# A nanobody against a SiaC family phosphoprotein domain

A surface that mixes oily and charged groups poses a problem for any binder: it must cover the nonpolar patches while leaving polar groups with water or a suitable partner. The site considered here, formed by helices and loops of an alphaproteobacterial SiaC family regulatory phosphoprotein domain, sets phenylalanine, isoleucine and methionine among numerous aspartates. The binder is a nanobody, and all structures and binding effects come from calculation rather than experiment.

Target sequence: MTNLNIVATSRTPKITFKTKAGTLLIEGESYPEDVTGFYDPVFAAVNDYLKSPDAKLDVDIKLIYFNSSSARALMELLDMMDAAGAEGARVSIRWYCDGDDDITREFAEDISADIEHISIDIFELTRDD

Starting nanobody: DVQLVESGGGLVQPGGSLRLSCAYSGSALFIISMDWYRQAPGKERELVAGISIEGGRGADSTNYADSVKGRFTISRDSAKNTVYLQMNSLKPEDTAVYYCNALVLRRSGDYNYWGQGTQVTVSS

This is the structural model for those sequences.
Amino acid sequence: MTNLNIVATSRTPKITFKTKAGTLLIEGESYPEDVTGFYDPVFAAVNDYLKSPDAKLDVDIKLIYFNSSSARALMELLDMMDAAGAEGARVSIRWYCDGDDDITREFAEDISADIEHISIDIFELTRDD
Amino acid sequence: DVQLVESGGGLVQPGGSLRLSCAYSGSALFIISMDWYRQAPGKERELVAGISIEGGRGADSTNYADSVKGRFTISRDSAKNTVYLQMNSLKPEDTAVYYCNALVLRRSGDYNYWGQGTQVTVSS
């Protein structure tokens, strides 16, 4: 397993997956022109990592902007992680939302209500001057 | 048990103004867009204005039919699943039933939902 590191663009988030540490960071803005092409490598890397029955993964999601196709991709990624949790993987997700961003908070809460085997904690981003 | 509830319709004189609202209620993972359509007697339903919704701090995208540009403004309350249509400089040709439409992401796919409509009548 090698790390996955995707540099942020104006349309796509930064992805930092450190497989030895068991950490995944998704950060920035997400409205890729080809959502499948952008997220499939992420799905593949995470799926492969979580095949180990003792896998532990800490996920931080800091998306300040995302479109509907990215929302679907995130839902699918989290469903994949929940399925791995049913098989013994330990996944903890910290989802950071702007305090004024009711859309993102409600989305994260609705996914969290349906998740059975992993944990999702929702935090408010602290805004400093 | 998804519902869209329009309000704000009524009778108004030419040149007047009305503000329509549409409130979405029910379960949804993500509301993709909310649009206003209208249907005048004997005519097909037509798009009036639409707004595409994004997560985060992103600016929503809006679009308008040519016949209403400069007179109508669509907006959204980010704290509520509610969109508004501000209608200014109303003309008799704007007389119609106005319908709200929402395109919604659910776990089983994307779904369109329609309100029951609100009547707007522009008459002396």

Numbering is sequential along each chain, with no antibody scheme applied. At the start, the nanobody's CDR1 loop sets F30 against target F66, S68, A71, I103 and F107, and E54 in CDR2 rests on target N67. In CDR3, L105 lies on target A71 and R72, R107 forms salt bridges with target D79 and D114, and binder D110 pairs with target R72. All substitutions are in the nanobody, and each mutant is compared with the parent, the best design up to that point.

1. G56D, in CDR2, leaves predicted binding about the same. The glycine only grazes target Y65, and the aspartate finds no lasting partner. The nanobody shifts and its I32 leaves target S68, with no apparent net cost. The parent is retained.

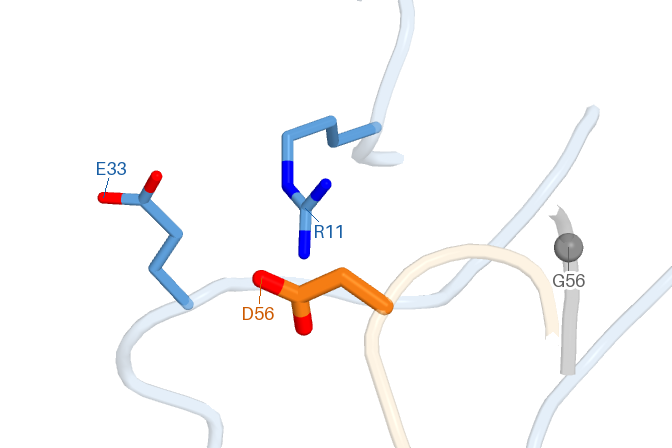
G56D near target R11 and E33, with the parent laid onto the new pose; in close-ups the old side chain is gray, the new one orange and target residues blue. These views use one predicted model apiece and draw its polar contacts as dashes; the discussion ignores those that don't recur across predictions.

2. G56A is also expected to bind about as well as the parent. The alanine rests against target Y31, replacing the glycine's marginal contact with Y65. A methyl group is tolerated in this setting but brings no clear benefit, and glycine stays.

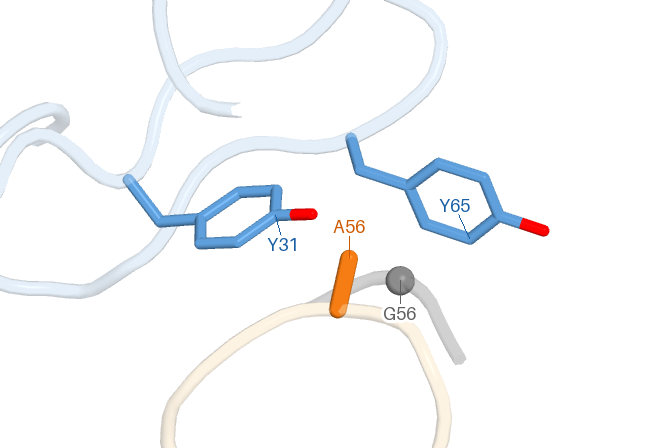
G56A with target Y31 and Y65, the parent laid onto the new pose.

3. With A28Y in CDR1, the mutant is predicted to bind more tightly. Alanine just reaches target D110, while tyrosine brushes both D110 and E106. A ring with a polar tip may suit this acidic rim, although such light contacts do little to explain the gain. This mutant becomes the parent.

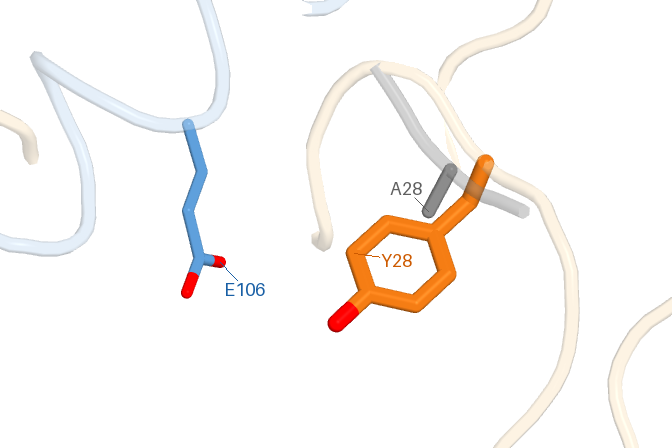
A28Y beside target E106.

4. Y28T/F30V is expected to be a much weaker binder, and no reliable pose emerges. Both CDR1 rings give way to small branched side chains. Valine probably cannot span the patch that F30 covers on target F66, S68, A71, I103 and F107, but the loss of Y28 may also contribute. Both aromatic residues are kept.

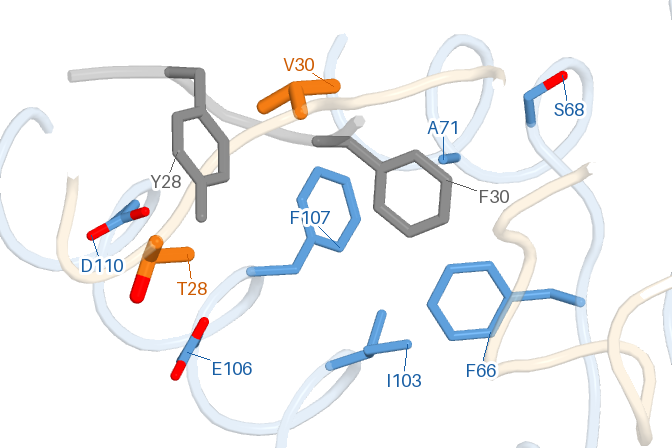
Y28T/F30V laid onto the parent's pose, with target F66, S68, A71, I103, E106, F107 and D110.

5. Predicted binding is stronger with E54G in CDR2. In the current parent, the glutamate lies against target Y65 and hydrogen-bonds to it, whereas glycine only skims F66 and I103. Removing a negative charge near the target's aspartate-rich loop, or freeing the CDR2 backbone, may outweigh the lost bond. E54G is carried forward.

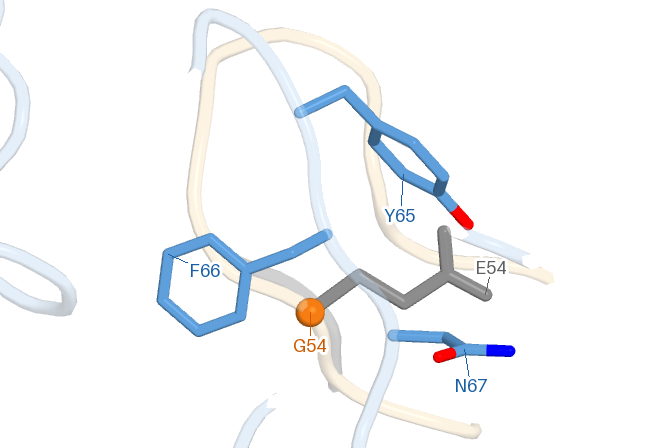
E54G beside target Y65, F66 and N67.

6. The G56N mutant is predicted to bind more weakly. In this parent, the G56 backbone hydrogen-bonds to target D101. Asparagine bonds to D101, T104 and the backbone of I64 and F66, and presses against Y65 and I103; binder R57 also gains a salt bridge to D101. However, binder G55 loses its backbone hydrogen bond with target F66. The new contacts may not repay that rearrangement and the cost of stripping water from an amide. G56 is retained.

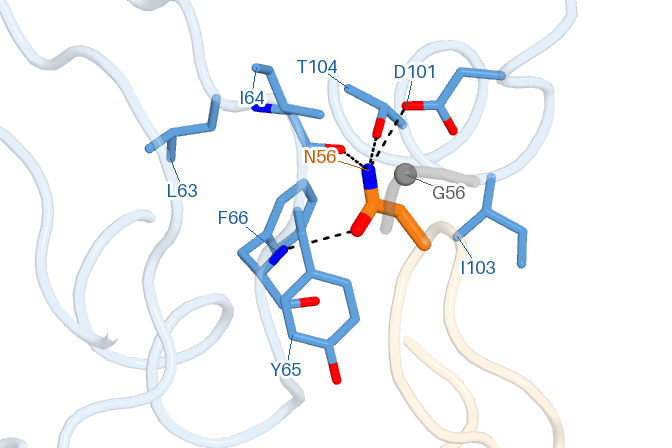
G56N among target L63, I64, Y65, F66, D101, I103 and T104.

7. R57I/R106S, which changes CDR2 and CDR3 together, is expected to be a stronger binder. R57 gives up a salt bridge to target D98, and isoleucine lies along D98, D100 and D101. The R106 backbone hydrogen-bonds to target R72, while the serine here only grazes M75. Broader packing at 57 could help, as could removing a positive charge near R72, but neither substitution is tested alone. Both enter the parent.

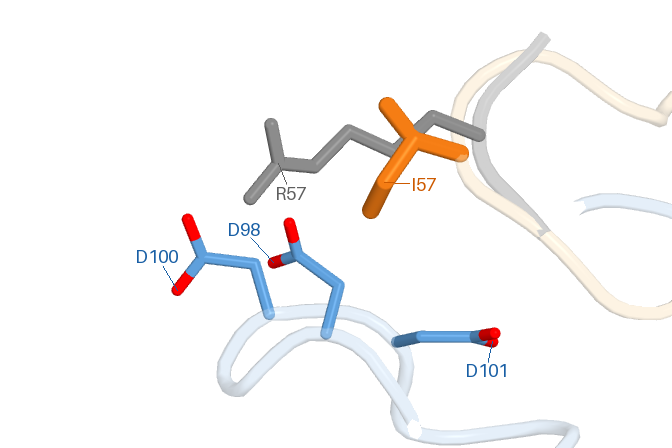
R57I, one of the two substitutions, with target D98, D100 and D101.

8. G55K makes predicted binding far weaker, leaving no dependable model of the complex. In the parent, G55 hydrogen-bonds to target F66, backbone to backbone. Such a close approach probably leaves little room for a side chain, even a positive one near acidic residues. The substitution is discarded.

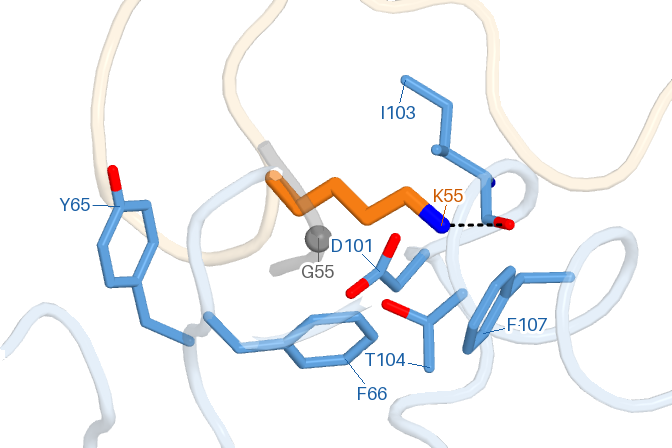
G55K with target Y65, F66, D101, I103, T104 and F107.

9. For G54Q, predicted binding is essentially unchanged. Where glycine makes only light contact, glutamine hydrogen-bonds to target Y65 and lies against Y65, F66 and N67. Binder I57 gains a backbone bond with target I64, while binder A59 leaves Y65. That a neutral side chain of glutamate's size is tolerated suggests the earlier drawback was charge, although the parent has since changed. G54 stays.

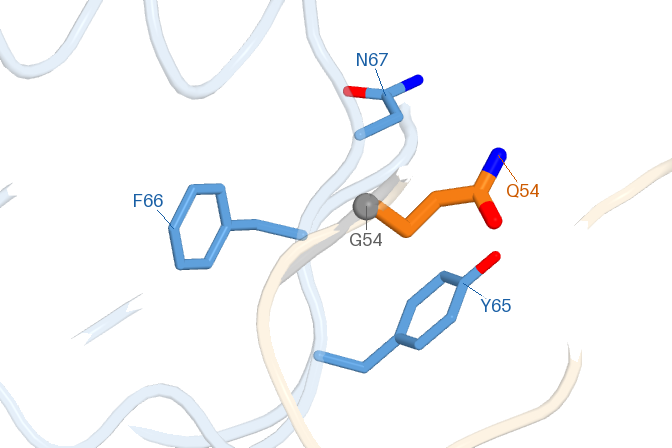
G54Q against target Y65, F66 and N67.

10. I53S, in CDR2, is expected to be a weaker binder. Isoleucine packs against target I103, whereas serine scarcely reaches that residue or S68. Binder S78, in the framework, moves against I103, but a small polar group is probably a poor replacement for hydrocarbon on this surface. I53 is kept.

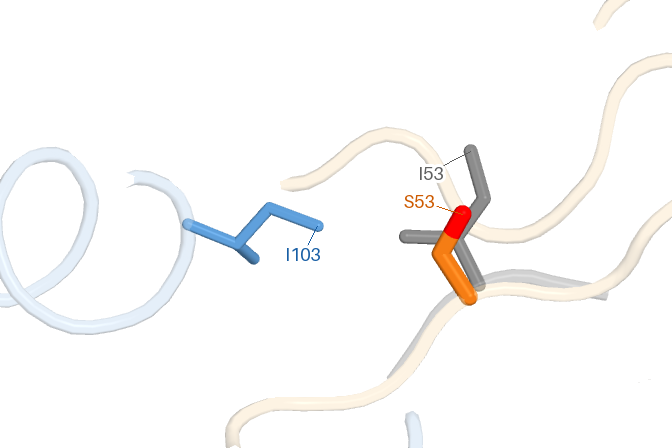
I53S next to target I103.

11. The mutant carrying G58N in CDR2 is predicted to bind more tightly. Neither glycine nor asparagine makes steady contact with the target, so the contacts do not explain the result. An effect on the shape or flexibility of the loop is possible. This mutant is the new parent.

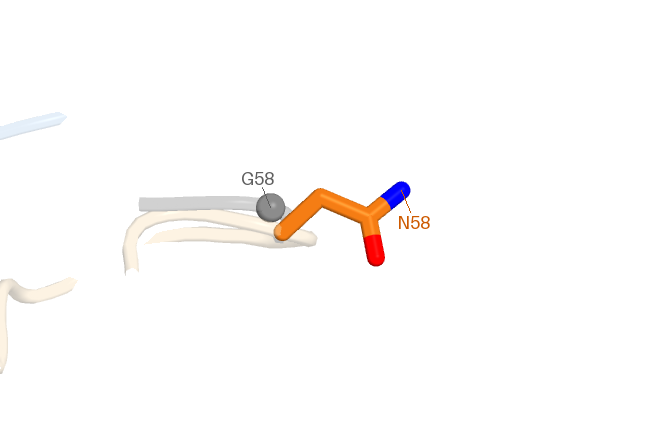
G58N, with no target residue close enough to be drawn.

12. Predicted binding is weaker for L29F/S106L. In CDR1, L29 rests on target M75 and D110, and phenylalanine extends that contact to F107, I111 and D114. In CDR3, the S106 backbone bonds to target R72 in this parent, but leucine merely brushes M75. Binder R107 also loses its packing against D114. The ring may crowd R107, or the lost hydrogen bond may matter more; the pair cannot be separated, and neither is adopted.

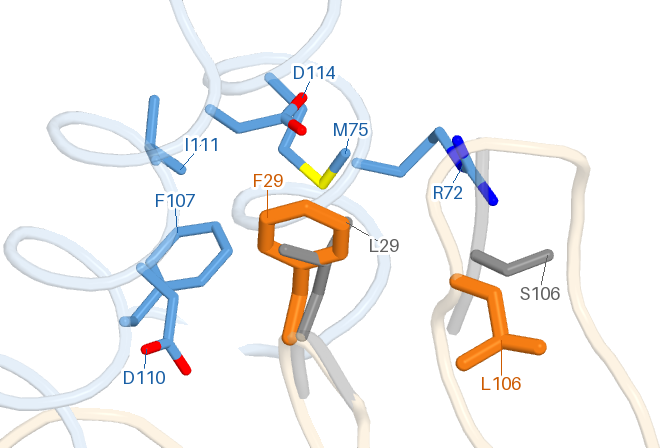
L29F/S106L with target R72, M75, F107, D110, I111 and D114.

13. G55I is predicted to bind much more weakly, with no trustworthy pose. The residue replaced is again the glycine whose backbone pairs with target F66. Since a branched hydrocarbon fares as poorly as a flexible cation, the likely requirement is small size or a backbone conformation that glycine readily adopts. G55 remains.

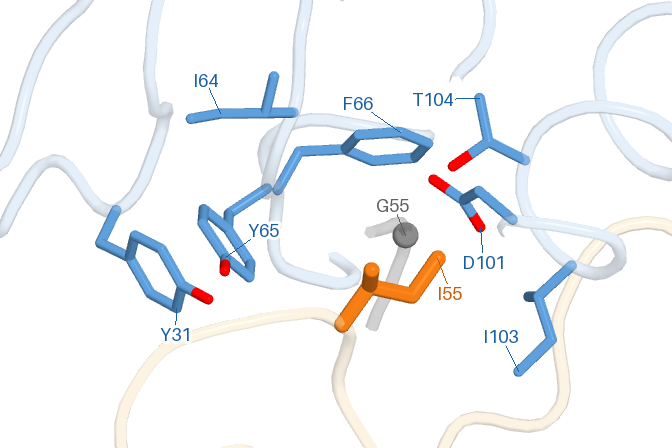
G55I with target Y31, I64, Y65, F66, D101, I103 and T104.

14. Y28A/G54E, which restores two starting residues, is expected to be a far weaker binder, and its placement on the target is uncertain. In the parent, Y28 lightly touches target D110, and G54 skims F66 and I103. The result agrees with the earlier predicted gains at both positions, though it does not apportion the loss. The parent stands.

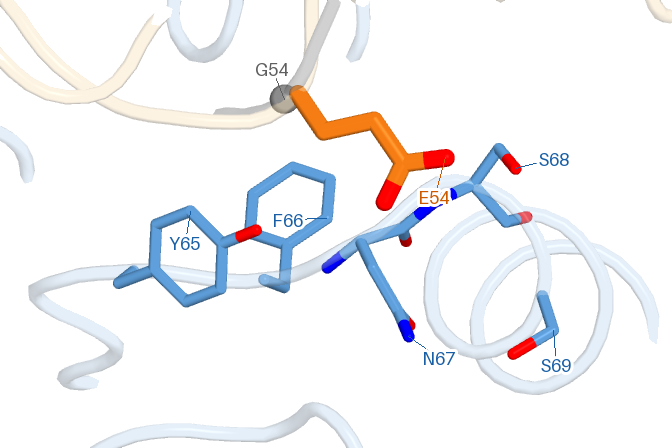
G54E, one of the two substitutions, laid onto the parent's pose near target Y65, F66, N67, S68 and S69.

15. With I53T, predicted binding is weaker. Threonine keeps isoleucine's branching but is shorter and more polar, and the packing on target I103 dwindles to a touch. Together with the serine mutant, this points to a need for nonpolar bulk, and isoleucine is retained.

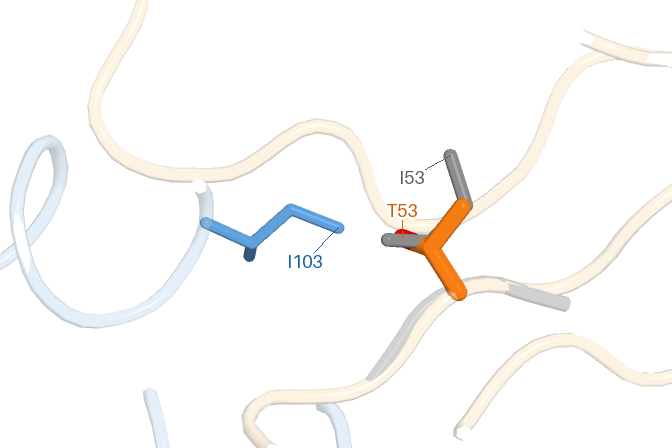
I53T next to target I103.

16. G56R is predicted to bind far more weakly and yields no convincing pose. The parent's G56 backbone now hydrogen-bonds to both target D101 and T104, and arginine probably cannot fit there despite its complementary charge. Aspartate and alanine are tolerated in the starting design, where this position hardly meets the target; the preference for glycine seems to arise once the loop sits closer. G56 is kept.

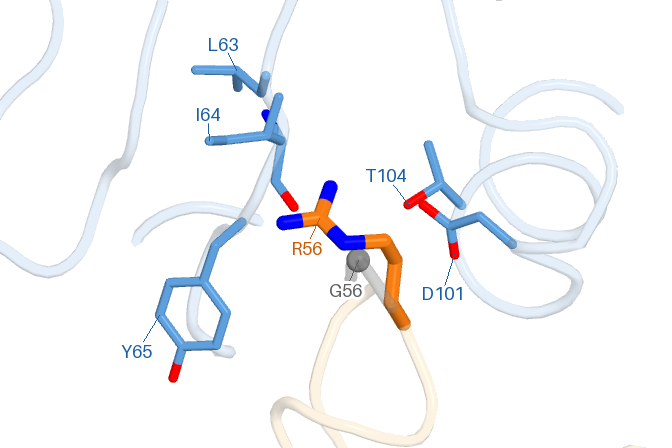
G56R laid onto the parent's pose, with target L63, I64, Y65, D101 and T104.

17. F30K/L105W is expected to be a much weaker binder. Lysine only brushes target S68 and F107, leaving most of the patch that F30 covers. Tryptophan keeps the leucine's contacts with target A71, R72 and M75, reaches F107 and hydrogen-bonds to S68. The nanobody shifts: its Y28 moves onto target I103 and its L29 from target D110 to F66 and S68, while its I32 and I53 lose their packing. Replacing the central ring with a charge is a plausible cause, but tryptophan's bulk may share responsibility. Neither substitution is kept.

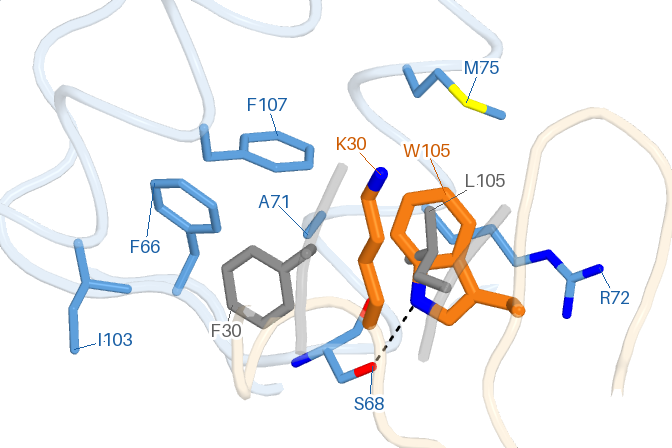
F30K/L105W with target F66, S68, A71, R72, M75, I103 and F107.

The best design is the mutant from paragraph 11, which carries A28Y/E54G/R57I/G58N/R106S relative to the start. It is predicted to bind far more tightly than the starting nanobody, and its interface is modelled with confidence.

Final nanobody: DVQLVESGGGLVQPGGSLRLSCAYSGSYLFIISMDWYRQAPGKERELVAGISIGGGINADSTNYADSVKGRFTISRDSAKNTVYLQMNSLKPEDTAVYYCNALVLSRSGDYNYWGQGTQVTVSS

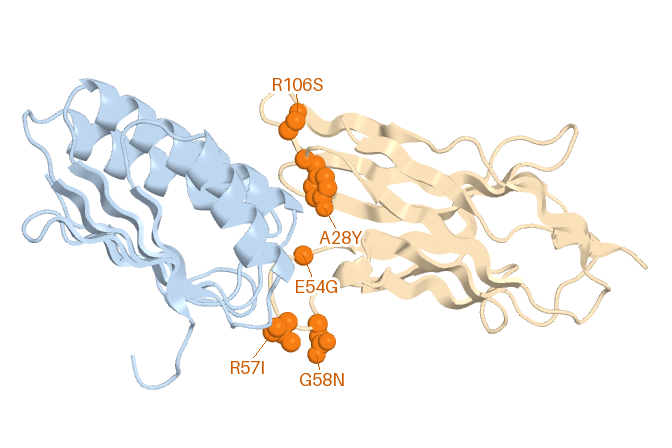
The whole final complex, with the target pale blue, the nanobody pale orange and side chains that differ from the start as orange spheres.

The predictions favor a nonpolar center on the binder, with isoleucine at 53 against target I103 and phenylalanine at 30 across F66, A71, I103 and F107, although F30 is only ever changed alongside another residue. Around this center, binder L29 and L105 meet target M75, and I32 meets S68. Binder R107 pairs with target D79 and D114, and binder D110 with target R72; these salt bridges are present in both the first and final designs but are not tested by substitution.

In CDR2, the predictions favor glycine at 55 and 56, where the backbone itself bonds to target F66, D101 and T104, and a neutral glycine or glutamine at 54. They also favor tyrosine at 28, asparagine at 58 and the pairing of I57 with S106, for less certain reasons. The changes to avoid are bulk at 55 or 56, glutamate at 54, small polar residues at 53 and, probably, loss of the ring at 30. On this target, extra contacts alone are a poor guide to predicted binding, particularly when they displace a backbone hydrogen bond.